A valine near the end of the target's C-terminal tail stood out at this site, because the starting nanobody surrounded it with side chains from its framework and every CDR. The target was a methylmalonyl-CoA mutase domain-containing protein from Actinomycetes. All structures and effects described here were computed, not measured.

Target sequence: MSSRVLIAKPGLDGHDRGAKIVARTLRDAGFEVVFTGIRQRVDTIVATALQEDVAVVGLSILSGAHLALTTRVVEGLRAAGAEDIAVVVGGTIPPDDVPRMKAAGAAAVFPTGTPLDAIVAQMRALTAVVPASPATP

Starting nanobody: QVQLVESGGGLVQAGDSLRLSCAASGRTFSTLPAGWFRQAPGKERERVASINHNSSKTDYADSVKGRFTISRDNAKRTLYLQMNTLKPEDTAVYYCAAVDVDGNYYWGQGTQVTVSS

Numbering runs sequentially along each chain, without an antibody scheme. That valine was target V130, and the site extended to the target's A86, A107 and the helix carrying Q122 and L126.

## Trial 1: Y105G

The Y105G variant looked like a worse binder than the starting design in the prediction. This CDR3 tyrosine had rested against target V130 and P134, and with glycine the nanobody could not be placed reliably. The tail probably needed a side chain to lean on.

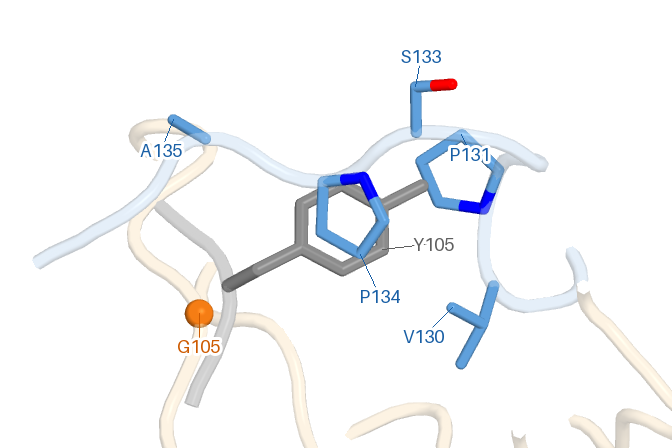
Y105G near target V130 and P134, with the old side chain in gray, the new in orange and target residues in blue. Only one of the repeated predictions is pictured each time, with dashes for its possible hydrogen bonds; the text counts only contacts that most of the models share.

## Trial 2: Y105R

When Y105R was modeled, the complex was about as stable as before. Arginine gave up target V130 but kept P134 and hydrogen-bonded to the P131 backbone, while binder D102 gained a salt bridge to target K102. A long side chain apparently could stand in for the ring, but the edit was not kept.

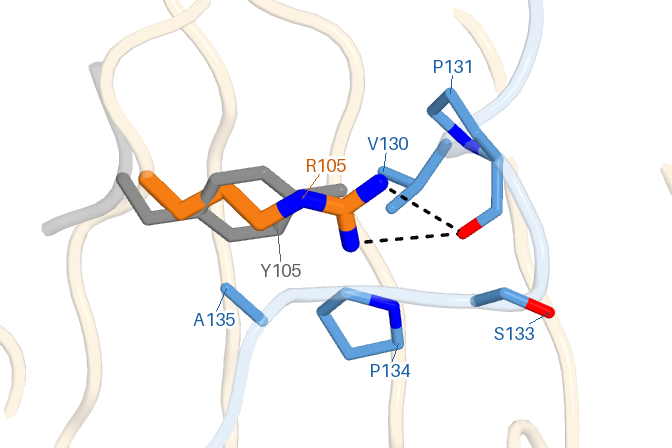
Y105R beside target V130, P131 and P134.

## Trial 3: S50A

With S50A applied, predicted binding was greatly enhanced. This CDR2 position shifted its contact from target V130 to V129. Binder P33 and N52 also picked up target A128, and binder H53 settled against target A55. Removing a hydroxyl beside the valines plausibly let the hydrophobic tail sit better. This became the best design so far.

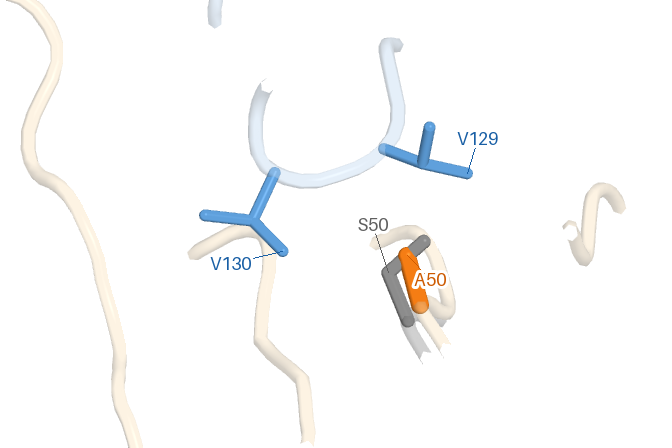
S50A next to target V129 and V130.

## Trial 4: T31I

The T31I variant was predicted to bind neither better nor worse than the best design so far. In CDR1, isoleucine covered target A86 and A107 just as threonine had. Elsewhere, binder R27 lost target A104 and G105, and binder N74 lost target E83, perhaps offsetting any hydrophobic gain. Threonine stayed.

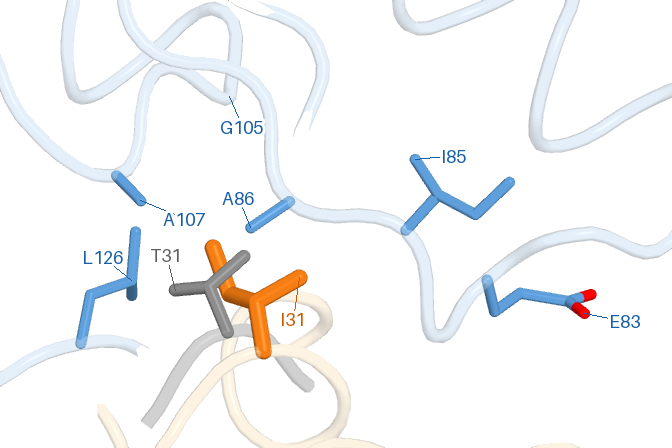
T31I facing target A86 and A107.

## Trial 5: A34K

Modeling A34K gave a more stable complex. Both alanine and lysine at this CDR1 position only grazed target V130, so direct contacts did not explain the gain. The effect may have been indirect: binder R27 gained target V74 and a salt bridge to E75, and binder L32 took over from T31 against target A107. The edit was carried forward with S50A.

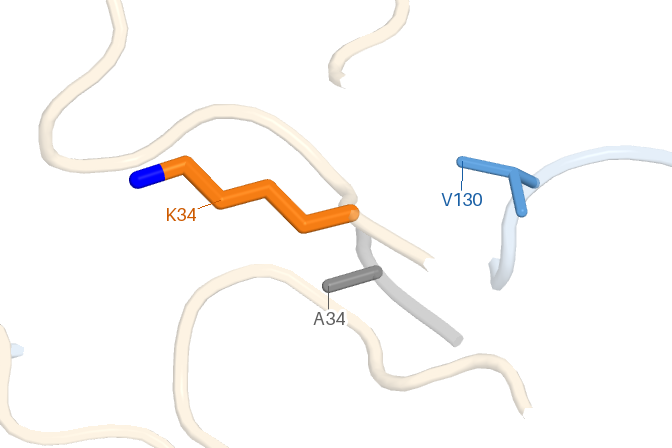
A34K with target V130.

## Trial 6: T28H/T31I

With T28H/T31I in CDR1, binding was expected to be stronger. Threonine 28 had only brushed the target, whereas histidine lay against target K102 and A107 and hydrogen-bonded to the A106 backbone. Isoleucine 31 added target D84 and A107 to the existing A86 contact. Binder R27 traded its salt bridge for hydrogen bonds to the backbone of target E83 and I85.

Both edits were kept. T31I alone had been neutral, which hints at a role for histidine, but that was before A34K, so the credit could not be divided.

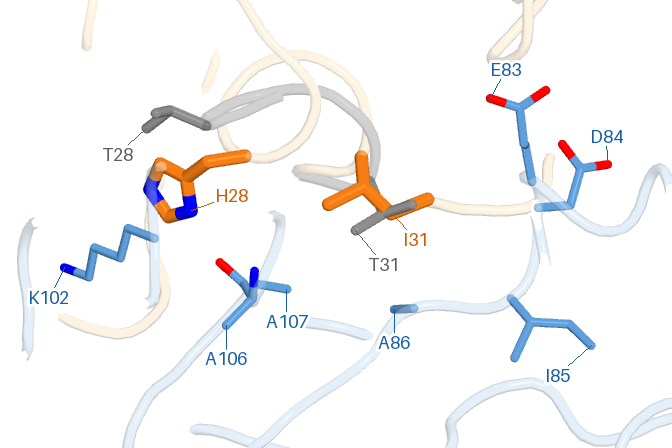
T28H/T31I among target D84, A86, K102, A106 and A107.

## Trial 7: A50R/Y105W

The A50R/Y105W variant came out as a far worse predicted binder than the best design so far. Binder A50 had touched target V129 and binder Y105 had held target P131 and P134, but now no dependable binding arrangement emerged. Arginine may have crowded the tail, although tryptophan could also have contributed.

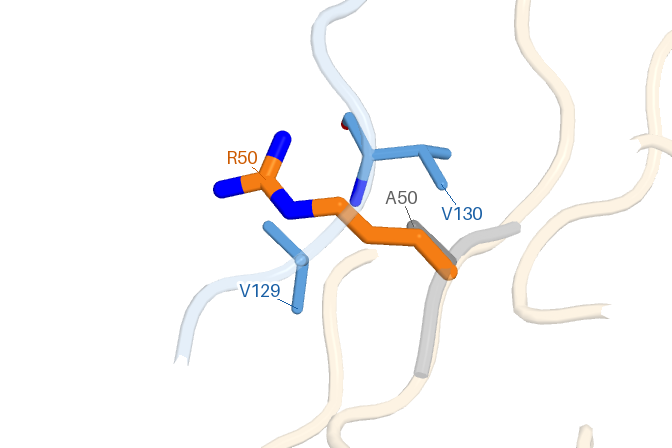
A50R laid onto the earlier design's pose, beside target V129 and V130.

## Trial 8: I31L

When I31L was modeled, the complex was strongly destabilized. Leucine kept target D84 and A86 but lost A107. Binder R27 also lost its backbone hydrogen bonds, and binder H53 came off target A86. As the two side chains are isomers, shape seemed to matter here beyond hydrophobicity.

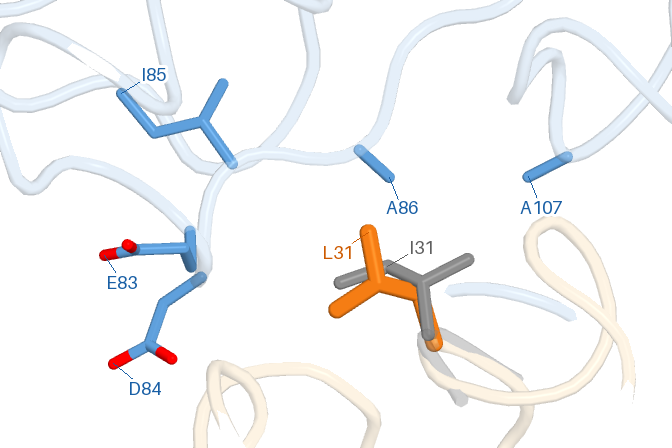
I31L near target D84, A86 and A107.

## Trial 9: A50I

With A50I applied, predicted binding fell sharply. Alanine had fitted against target V129, whereas isoleucine left the nanobody without a convincing placement. Since isoleucine is also nonpolar, lack of room was the likely problem, consistent with the arginine-containing variant.

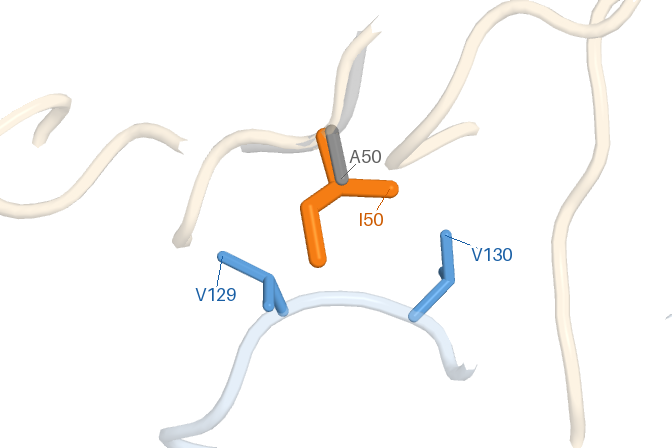
A50I superimposed on the earlier design's pose, with target V129 and V130.

## Trial 10: L32I

The L32I variant looked much weaker in the prediction than the best design so far. This CDR1 leucine had only skimmed target A107, and isoleucine made no lasting contact. Binder K34 gained hydrogen bonds to the backbone of target A125 and L126, but binder R27 lost target E83, I85 and G105. Branching nearer the backbone may have reshaped CDR1.

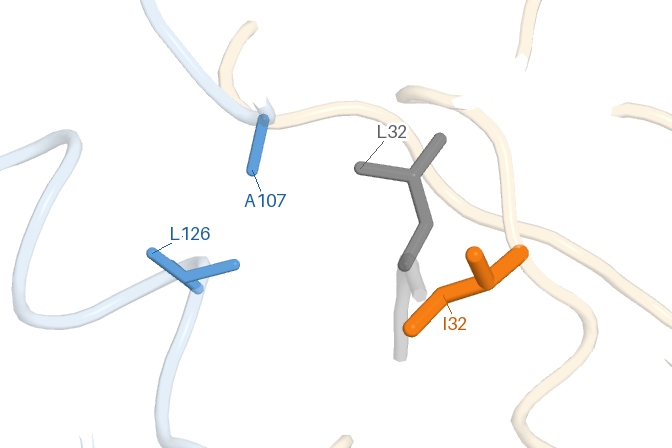
L32I with target A107 and L126.

## Trial 11: H53R

Modeling H53R left the complex far less stable. The CDR2 histidine had nestled among target A55, A86 and T127, hydrogen-bonding to the A55 backbone. Arginine kept target A86 but bonded to the E83 and D84 backbone instead, while binder R27 lost its backbone bonds. A new salt bridge from R27 to target E83 evidently did not compensate.

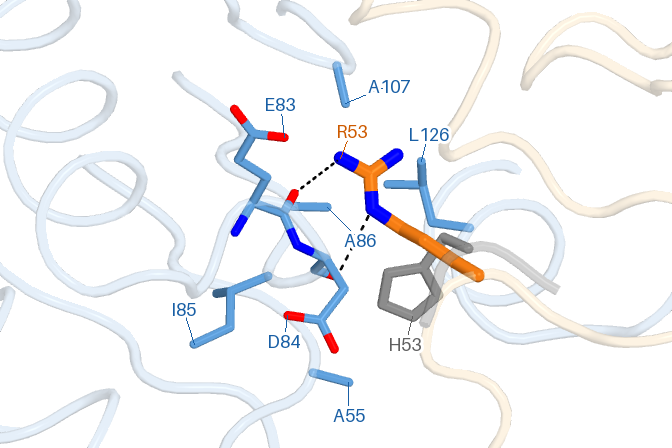
H53R among target A55, E83, D84 and A86.

## Trial 12: H53R/V101I

With H53R/V101I applied, computed binding was greatly reduced. Arginine again abandoned target A55 and T127 for E83 and D84. In CDR3, isoleucine 101 kept target Q122 and L126 but lost A108. The extra methyl group offered no rescue, though its own effect was not isolated.

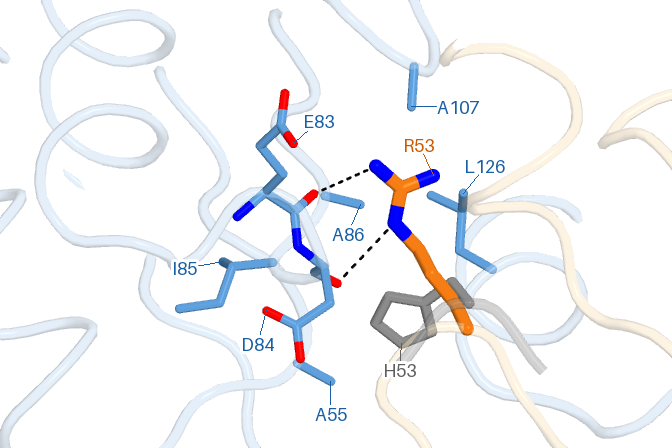
H53R from the paired edit, near target A55, E83, D84 and A86.

## Trial 13: D59L/Y105F

The D59L/Y105F variant looked level with the best design so far in predicted binding. Position 59 in CDR2 remained at the fringe of target V129. Phenylalanine 105 lost the hydrogen bond to target P131 but lay along P131, S133 and P134, suggesting that packing there could suffice. Neither edit was adopted.

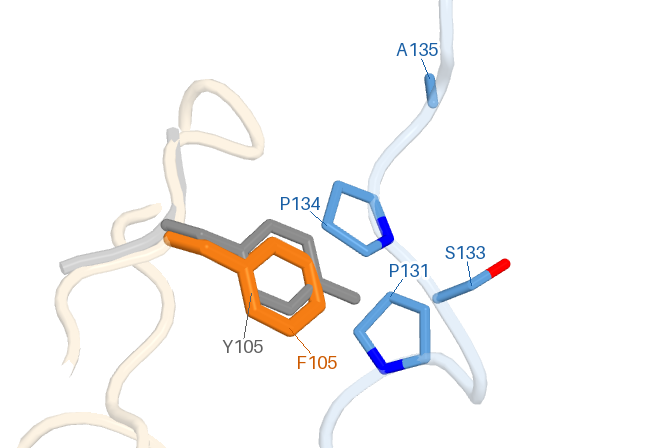
Y105F alongside target P131, S133 and P134.

## Trial 14: R27Q/I31F

When R27Q/I31F was modeled, the complex was greatly weakened. Glutamine hydrogen-bonded to the backbone of target A104 in place of E83 and I85. Phenylalanine kept target A86 but exchanged D84 and A107 for I85 and G105. Either the shorter reach at 27 or the bulk at 31 could have been responsible.

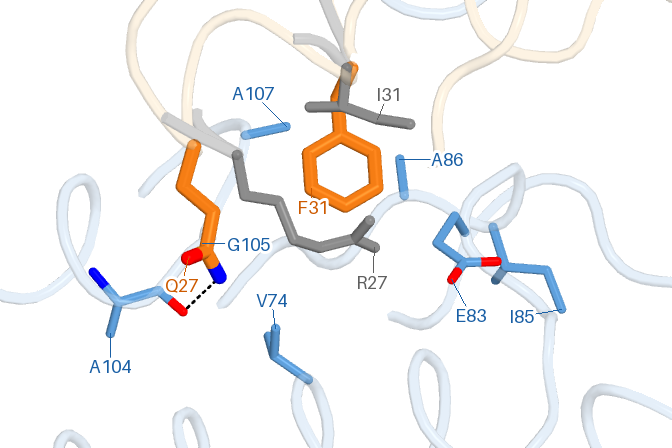
R27Q/I31F near target E83, I85, A86, A104 and G105.

## Trial 15: N52V/V101T

With N52V/V101T in place, binding was predicted to be much weaker. Valine 52 stayed against the tail but lacked asparagine's hydrogen bond to the target T127 backbone. Threonine 101 lost target A108 and bonded to target Q122, which binder D102 released. Removing a polar anchor and putting a hydroxyl in a largely nonpolar spot were both plausible costs.

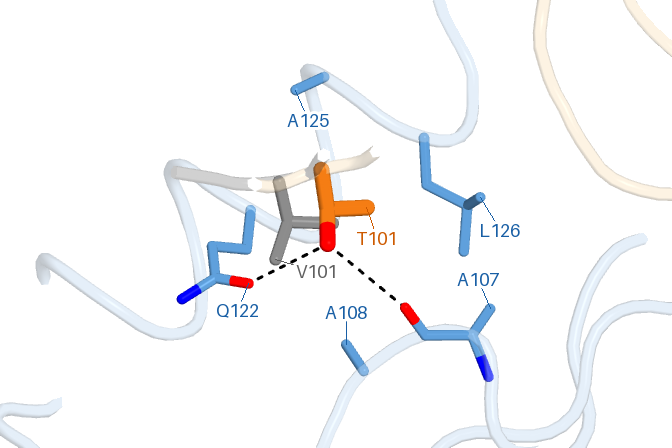
V101T beside target A108, Q122 and L126.

## Trial 16: T58W

The T58W variant appeared no better or worse a predicted binder than the best design so far. Even tryptophan hardly reached target V129 from this CDR2 position, which probably lay too far out to help. Binder H53 lost its packing against target A55 and A86 without an evident penalty. The edit was not kept.

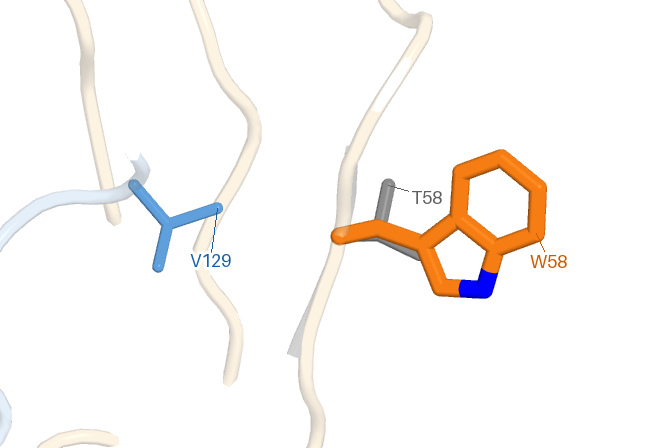
T58W near target V129.

## What this target wants

The overall best design carried T28H/T31I/A34K/S50A. It was predicted to bind far better than the start, with a confidently modeled interface.

Final sequence: QVQLVESGGGLVQAGDSLRLSCAASGRHFSILPKGWFRQAPGKERERVAAINHNSSKTDYADSVKGRFTISRDNAKRTLYLQMNTLKPEDTAVYYCAAVDVDGNYYWGQGTQVTVSS

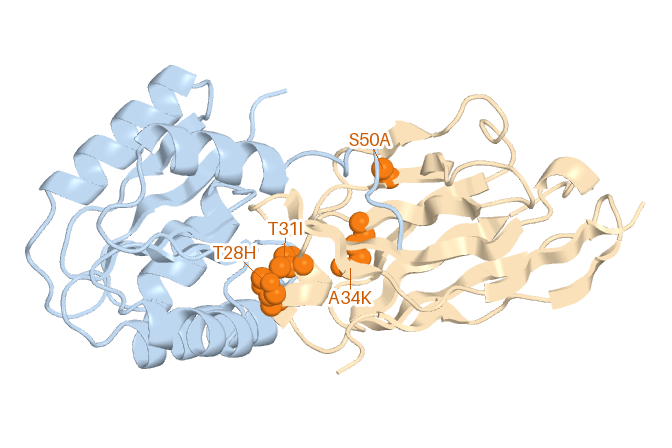
The final complex, with the target in pale blue, the binder in pale orange and the T28H/T31I/A34K/S50A side chains as orange spheres.

Along the target's tail, the predictions favored a small, nonpolar alanine at binder position 50, with binder F37, R47 and V99 around target V130. Binder position 105 did best with a substantial side chain against target P134: tyrosine, arginine and phenylalanine each served in the setting tried.

On the target's folded body, they favored close packing and hydrogen bonds to exposed backbone, supplied by binder R27, H28, I31, N52 and H53, with V101 against the helix. Several of these were tested only in pairs. Binder L32 and K34 were also preferred despite little direct contact.

The binder changes they argued against were bulk at 50, glycine at 105, arginine at 53, and the seemingly conservative exchange of leucine and isoleucine at 31 or 32.